The target was a Hypervirulence associated protein TUDOR domain-containing protein from Bacteroidota.

Target sequence: MIRQGSKVRWQWASGTASGKVIESWDHTVSKTIKGSQITRRGEPGNKALLIRQEDGDEVLKLESEVEKV

Starting antibody Fv, numbered sequentially along each chain: VH: EVQLLESGGGVVQPGGSLRLSCAASGFTISKYSMNWVRQAPGRGLEWVSAISVILGSTYYADSVKGRFTISRDNSKNTLYLQMNSLRAEDTAVYYCAKDPYYGNILIPGKAESYWGQGTLVTVSS VL: DIVMTQSPLSLPVTPGEPASISCRSSQSFVGSGDVDVLDWYLQKPGQSPQLLIYLVSNRLSGVPDRFSGSGSGTDFTLKISRVEAEDVGVYYCMQDFQYPLTFGQGTRLEIK

This is the structural model for those sequences.
Amino acid sequence: MIRQGSKVRWQWASGTASGKVIESWDHTVSKTIKGSQITRRGEPGNKALLIRQEDGDEVLKLESEVEKV
Amino acid sequence: EVQLLESGGGVVQPGGSLRLSCAASGFTISKYSMNWVRQAPGRGLEWVSAISVILGSTYYADSVKGRFTISRDNSKNTLYLQMNSLRAEDTAVYYCAKDPYYGNILIPGKAESYWGQGTLVTVSS
Amino acid sequence: DIVMTQSPLSLPVTPGEPASISCRSSQSFVGSGDVDVLDWYLQKPGQSPQLLIYLVSNRLSGVPDRFSGSGSGTDFTLKISRVEAEDVGVYYCMQDFQYPLTFGQGTRLEIK
Repeated sequence: MIRQGSKVRWQWASGTASGKVIESWDHTVSKTIKGSQITRRGEPGNKALLIRQEDGDEVLKLESEVEKV
Repeated sequence: EVQLLESGGGVVQPGGSLRLSCAASGFTISKYSMNWVRQAPGRGLEWVSAISVILGSTYYADSVKGRFTISRDNSKNTLYLQMNSLRAEDTAVYYCAKDPYYGNILIPGKAESYWGQGTLVTVSS
Repeated sequence: DIVMTQSPLSLPVTPGEPASISCRSSQSFVGSGDVDVLDWYLQKPGQSPQLLIYLVSNRLSGVPDRFSGSGSGTDFTLKISRVEAEDVGVYYCMQDFQYPLTFGQGTRLEIK
């Protein structure tokens, strides 16, 4: 089960990226990240996740777009 | 060209059943969340039901919960609404609609919504 | 359920003049992030509804720039800077934030 504090990874370019889940929602979330409006429709069982990478960068992904490490 | 074509409407007695179909062309129905929205004569829009793309979870307005079932057949690229225990207040034009999200993701510049022409359901004795 | 309340319900407008439609939600969209998940639809006479604006202020491709949306919290506004005859129809706000999805009652825009 992915929740706050979980380590996750996902495909990025030719490799993988990873980070730590800092917040999750079971509804639609829209955030501006590096000047782009990023929107994900979370739902129970496939939540929207705010993930912080080691370098401090944040991404918004659905549970279905990531794997628990 | 994207098209949605509803069918299966008609006149039915209270307590009866109907199955609505929505045939989709120009896109793959399994890639999008799909909705049924109804409009009683002379009235506003009322969301009825949705089926999500990733989990296939189904959601219903309280007014139809337990009586209506949304489903889809990906091999026929068709959305369905099974309506049971129909009441006079279910009389409406029923639209199927593709929402603007691809999967549960809104892609900038590709936010598109398509609705069918609707099919009339009349529940009267 | 989030109740969406529109005003006015009837809006006669002289061609070339501005129009403004208000939409209020019964609760704020807590957790929606940086923008509320509030959309605007137009249903022209004899037609199916069509999406105009999503996430408060983003126009769909092909929607003229005389249409603009704004607002936050519980108060949202759709504005038409100069109404044209093709703008006639019923405008609905809708929250696409959480199920059940809900529409406002509609605002009928007519040319007087």

All structures and outcomes described here are plausible but untested predictions from a structural model.

## Trial 1: VL F97Y

VL F97, in CDR-L3, rested against the target's H27 and shared a backbone hydrogen bond with T28. With F97Y, the predicted interaction was essentially undisturbed, and the parent was retained. Tyrosine kept those contacts and added a hydrogen bond to H27, apparently too little to matter alone.

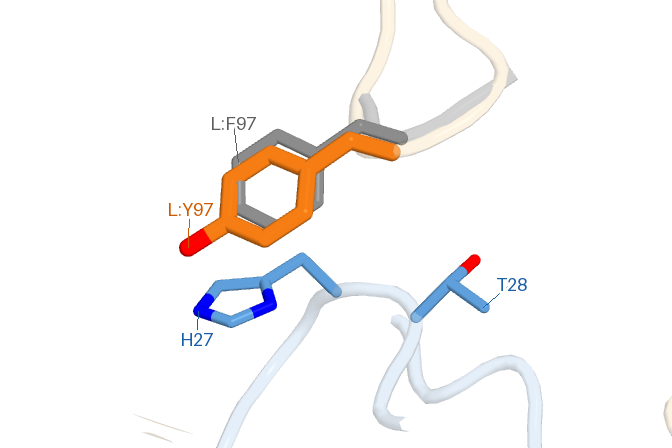
VL F97Y beside target H27 and T28, with the old side chain gray, the new one orange and target residues blue. The close-ups each come from a single predicted structure, whose polar contacts are dashed; a bond that most other predictions lack is treated as absent in the text.

## Trial 2: VH I105W

VH I105, in CDR-H3, lay against the target's R40. According to the prediction, the I105W variant bound worse than the parent. Tryptophan contacted target I38 instead, and neighbouring VH N104 lost a hydrogen bond to the backbone of target R41. The bulky ring probably disturbed the seating of the loop.

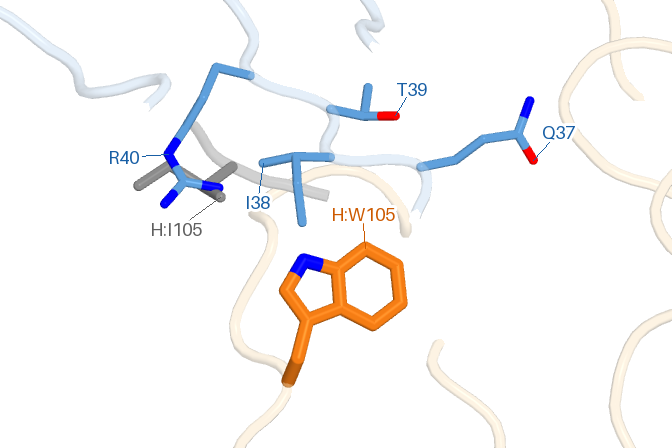
VH I105W near target Q37, I38, T39 and R40, with the old binder laid onto the new pose.

## Trial 3: VL V35L

VL V35, in CDR-L1, only grazed the target's S30 and Q37. V35L was expected to weaken the complex. Leucine pressed against both residues and took over a backbone hydrogen bond to S30 from VL S32, while VH L55 lost contact with target E43 and G45. Closer packing here may have cost the fit elsewhere.

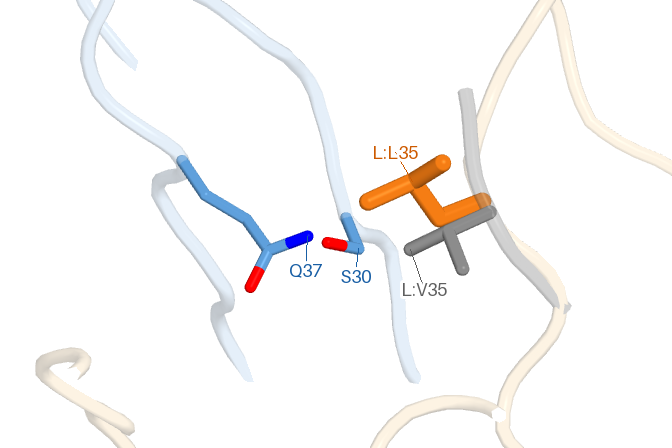
VL V35L beside target S30 and Q37.

## Trial 4: VH K110I and VL F97Y

K110I replaced a CDR-H3 lysine that had no steady target contact, while F97Y again changed the ring beside target H27 and T28. The variant's predicted binding underperformed the parent's. Tyrosine behaved as in trial 1, where it was neutral, so K110I was the likely cause. The isoleucine made no steady contact either, leaving the loss unexplained.

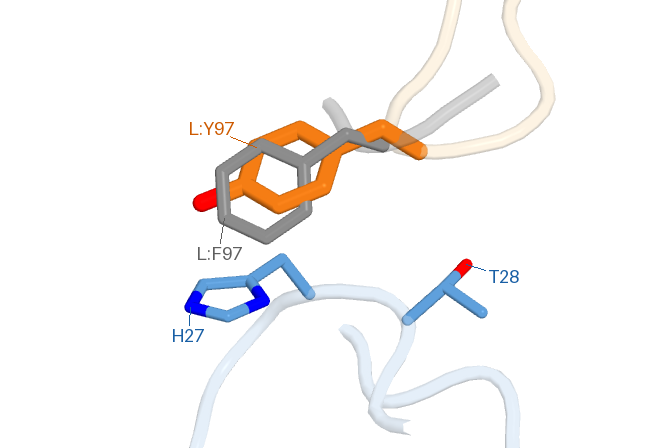
VL F97Y beside target H27 and T28.

## Trial 5: VH P108K and VL V35P

VH P108, in CDR-H3, brushed the target's Q37, and VL V35 brushed S30 and Q37. Due to P108K and V35P, the predicted interaction was severely undermined. The model could not place this variant reliably. Removing one proline and introducing another could have reshaped both loops, but their effects were not separated.

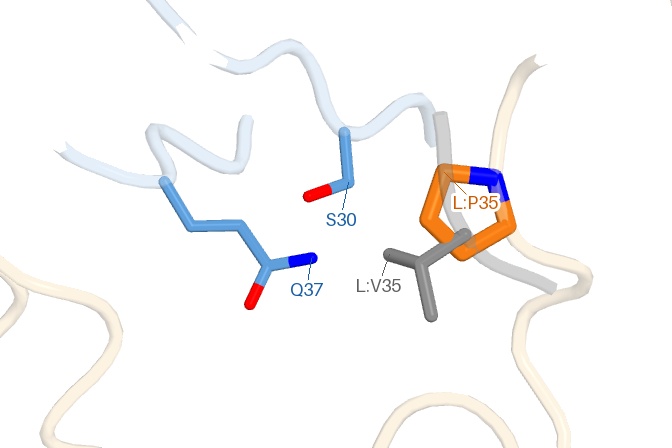
VL V35P with target S30 and Q37.

## Trial 6: VH S52L

VH S52, in CDR-H2, hydrogen-bonded to the target's E43. According to the prediction, the S52L variant bound about as well as the parent, which was retained. Leucine gave up that bond and leaned on target R41, while VH S57 bonded to E43 instead. This replacement partner probably made the serine dispensable.

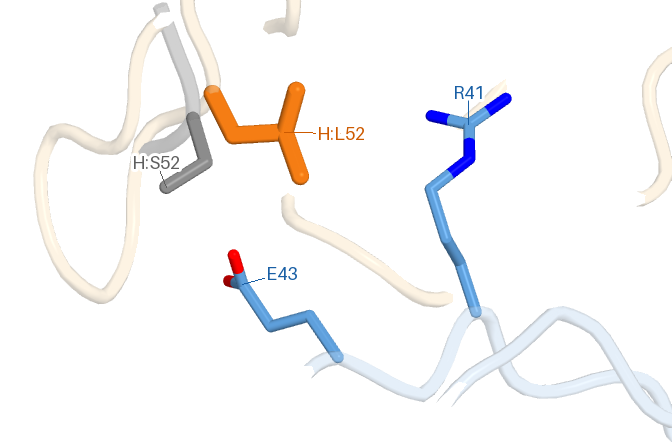
VH S52L beside target R41 and E43.

## Trial 7: VH N104W

VH N104, in CDR-H3, hydrogen-bonded to the target's R41 backbone and to E43, and lay against R41 and L62. N104W was expected to weaken the complex. No dependable binding arrangement emerged. Tryptophan was probably too large for this site and could not reproduce the hydrogen bonds of asparagine's compact amide.

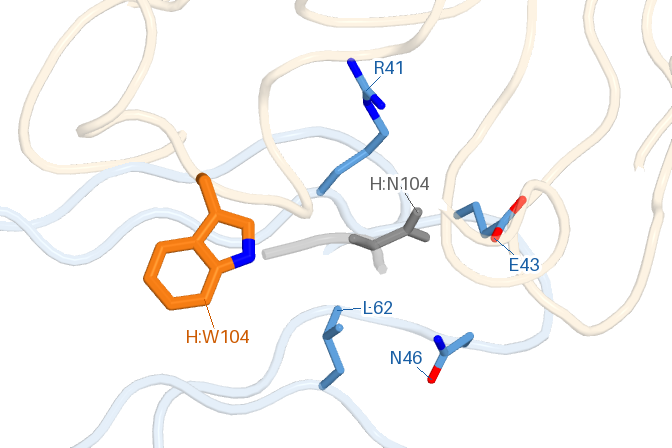
VH N104W laid onto the earlier design's pose, with target R41, E43, N46 and L62.

## Trial 8: VH D99Y

VH D99, in CDR-H3, formed a salt bridge with the target's R41. The D99Y variant's modelled binding fell short of the parent's. The new tyrosine hardly reached R41. VL Y99, on the other chain, gained a hydrogen bond to that arginine, but a neutral partner apparently could not replace the negative charge.

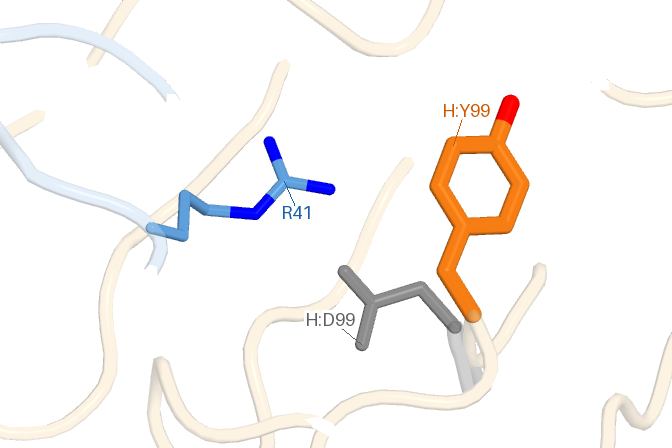
VH D99Y beside target R41.

## Trial 9: VH Y59K and VH Y101W

VH Y59, in CDR-H2, hydrogen-bonded to the target's E43, and VH Y101, in CDR-H3, lay against T39 and R41. Due to Y59K and Y101W, the predicted interaction was undermined. The variant's placement was uncertain. Lysine might have paired with E43, but it also brought positive charge toward R41, and tryptophan added bulk there. Neither substitution could be blamed individually.

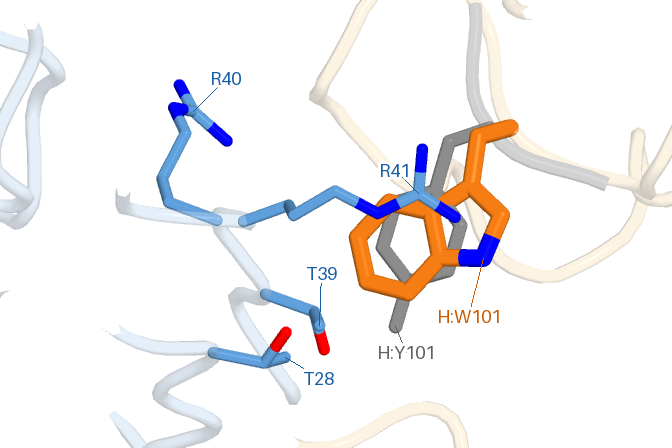
VH Y101W with target T28, T39, R40 and R41.

## Trial 10: VH P108Y

VH P108 made only a glancing contact with the target's Q37. According to the prediction, the P108Y variant bound worse than the parent. Tyrosine found no steady partner, and VH Y101 lost its packing against target R41. Proline restricts the backbone, so it may have served mainly to hold CDR-H3 in shape.

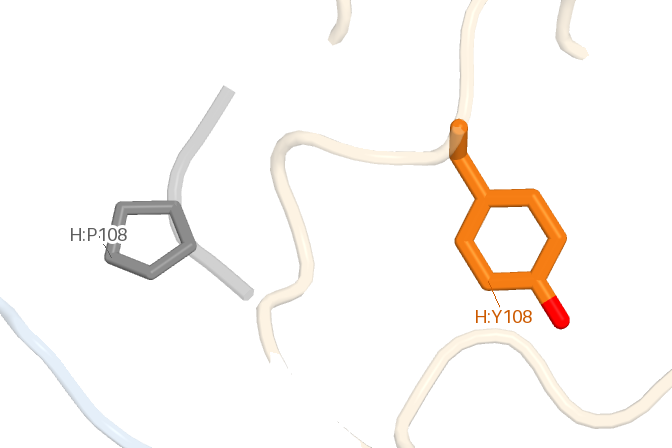
VH P108Y, with the old binder laid onto the new pose and no target residue close enough to draw.

## Trial 11: VL F97Y and VL Q98R

In CDR-L3, VL F97 contacted the target's H27 and T28, while VL Q98 only skimmed H27. Together, F97Y and Q98R were expected to strengthen the complex, and this variant became the parent. Tyrosine again hydrogen-bonded to H27, and arginine lay along H27 and formed a salt bridge with target D26. Since F97Y alone had been neutral, the new charge pair probably contributed.

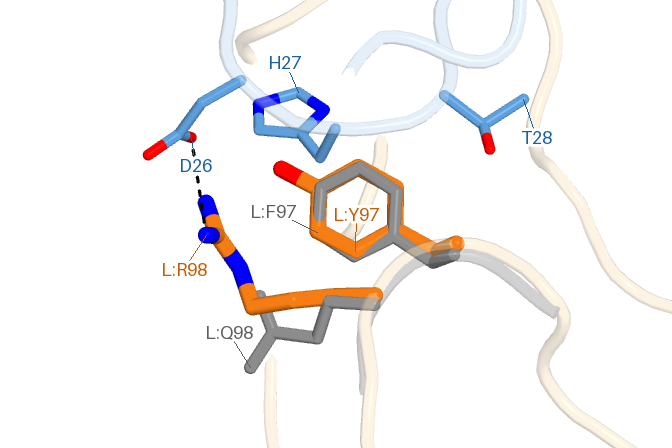
VL F97Y and VL Q98R beside target D26, H27 and T28.

## Trial 12: VL Y97F

Y97F reverted the tyrosine that hydrogen-bonded to the target's H27, leaving VL R98 in place. The variant's predicted binding underperformed the new parent's. Phenylalanine kept the packing but lost that bond, and VL V35 and N58 lost contacts with target Q37. The hydroxyl thus seemed to matter once R98 was present, perhaps because both residues held H27 together.

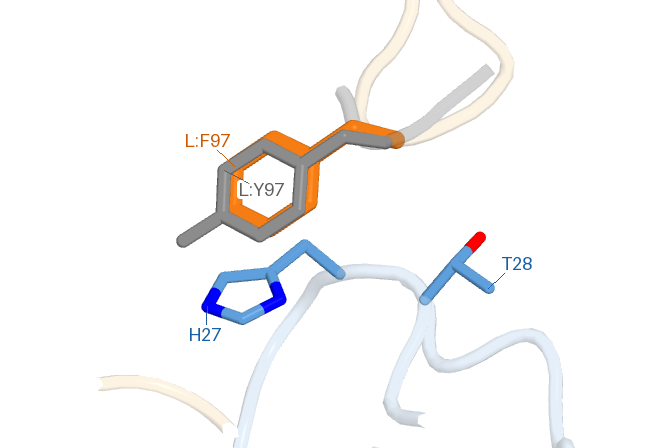
VL Y97F beside target H27 and T28.

## Trial 13: VL S32F and VL Y97T

In the parent, VL S32 of CDR-L1 touched the target's W25, and VL Y97 engaged H27 and T28. Due to S32F and Y97T, the predicted interaction was greatly undermined. Phenylalanine made no steady contact. Threonine hydrogen-bonded to H27 and T28 but no longer packed against H27. The missing ring at 97, the added bulk at 32, or both could have been responsible.

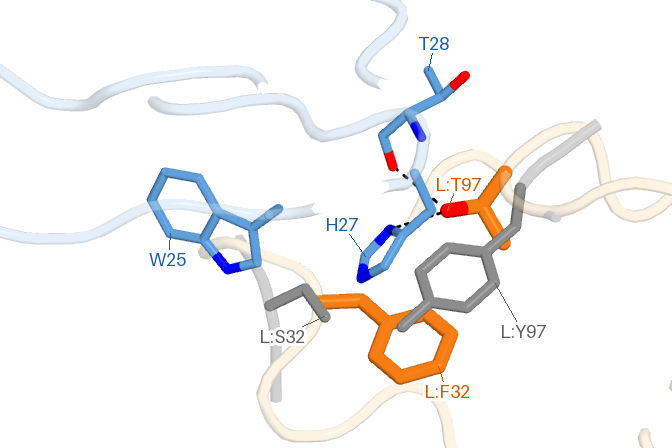
VL Y97T and VL S32F with target W25, H27 and T28.

## Trial 14: VL S32N

S32N changed only the serine beside the target's W25. According to the prediction, this variant bound much like the parent, which was retained. Asparagine left W25 to touch and hydrogen-bond to target H27. A modest polar side chain could apparently trade one contact for another here.

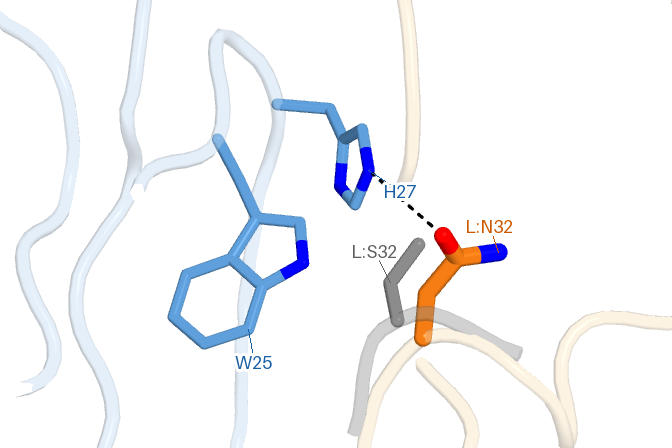
VL S32N beside target W25 and H27.

## Trial 15: VH G103L

VH G103, in CDR-H3, made slight contact with the target's L62. G103L was expected to strengthen the complex, and the variant became the parent. Leucine also just grazed L62, so the contacts did not explain the gain. Replacing a flexible glycine may have steadied the loop next to VH N104.

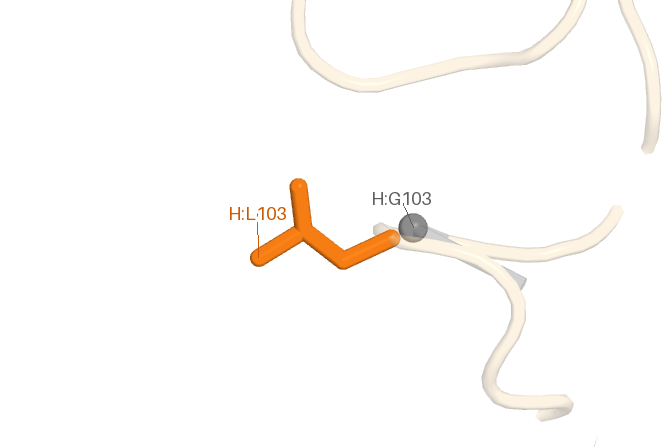
VH G103L, with no target residue close enough to draw.

## Trial 16: VH Y59F and VL N58D

VH Y59 hydrogen-bonded to the target's E43, and VL N58, in CDR-L2, to Q37. The computed binding of the variant with Y59F and N58D fell below the parent's. Both new residues only brushed those partners. Phenylalanine lacked the hydroxyl and aspartate the amide donor, so either lost bond could have mattered.

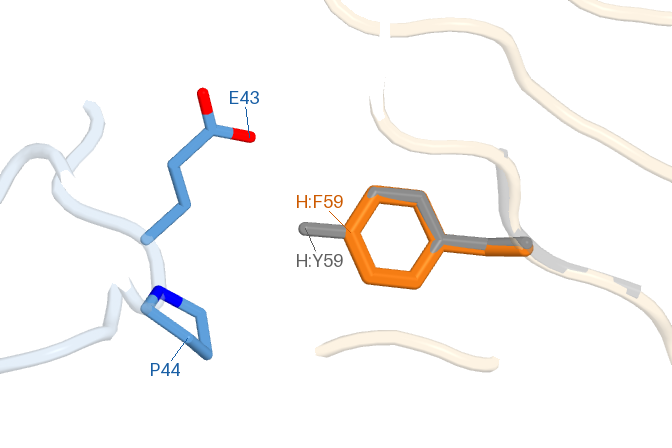
VH Y59F beside target E43 and P44.

## Trial 17: VH L103W and VL D96N

VH L103 grazed the target's L62, while VL D96, in CDR-L3, formed a salt bridge with R41 and backbone hydrogen bonds to T28 and R41. Due to L103W and D96N, the predicted interaction was severely undermined. Tryptophan contacted target R40, asparagine made only a neutral hydrogen bond to R41, and VH Y101 came away from target T28 and R41. Lost charge was a plausible cause, echoing trial 8, but tryptophan's bulk could also have contributed.

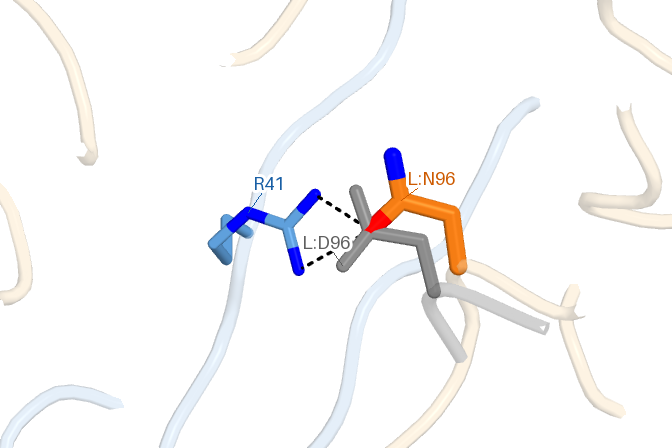
VL D96N beside target R41.

## The final design

The best design came from trial 15 and carried VL F97Y, VL Q98R and VH G103L. It was predicted to bind far better than the starting antibody, with a confidently modelled interface.

Final sequence: VH: EVQLLESGGGVVQPGGSLRLSCAASGFTISKYSMNWVRQAPGRGLEWVSAISVILGSTYYADSVKGRFTISRDNSKNTLYLQMNSLRAEDTAVYYCAKDPYYLNILIPGKAESYWGQGTLVTVSS VL: DIVMTQSPLSLPVTPGEPASISCRSSQSFVGSGDVDVLDWYLQKPGQSPQLLIYLVSNRLSGVPDRFSGSGSGTDFTLKISRVEAEDVGVYYCMQDYRYPLTFGQGTRLEIK

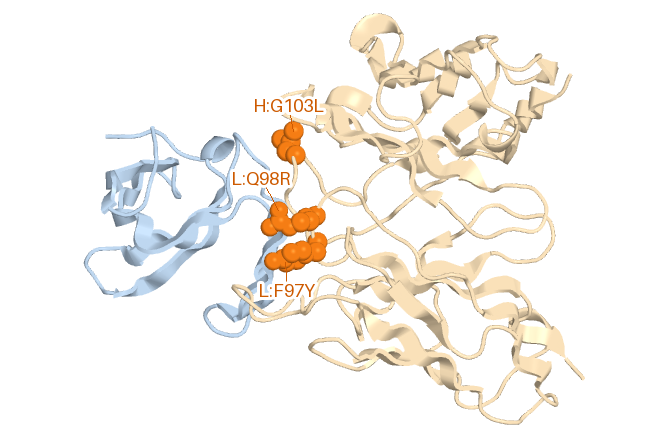
The final complex, with the target pale blue, the binder pale orange and side chains that differ from the start as orange spheres.

## What the target wanted

The predictions favored surrounding target R41 with acidic side chains at VH 99 and VL 96, the ring of VH Y101 and the compact VH N104. Around target D26 and H27, they favored tyrosine at VL 97 paired with arginine at VL 98. Hydrogen-bond donors at VH 59 and VL 58 suited target E43 and Q37, although these were only tested in combinations.

Backbone bonds from VH N104 and L106 to target R41 and T39, and from VL D34, V35 and Y97 to target S30 and T28, also carried the modelled interface. The preferred loops had leucine at VH 103, isoleucine at VH 105, proline at VH 108, lysine at VH 110 and valine at VL 35. VH 52 tolerated leucine, and VL 32 asparagine.

The predictions argued against removing the charges around R41, adding large aromatic residues to CDR-H3, and assuming that a residue with little target contact was free to change.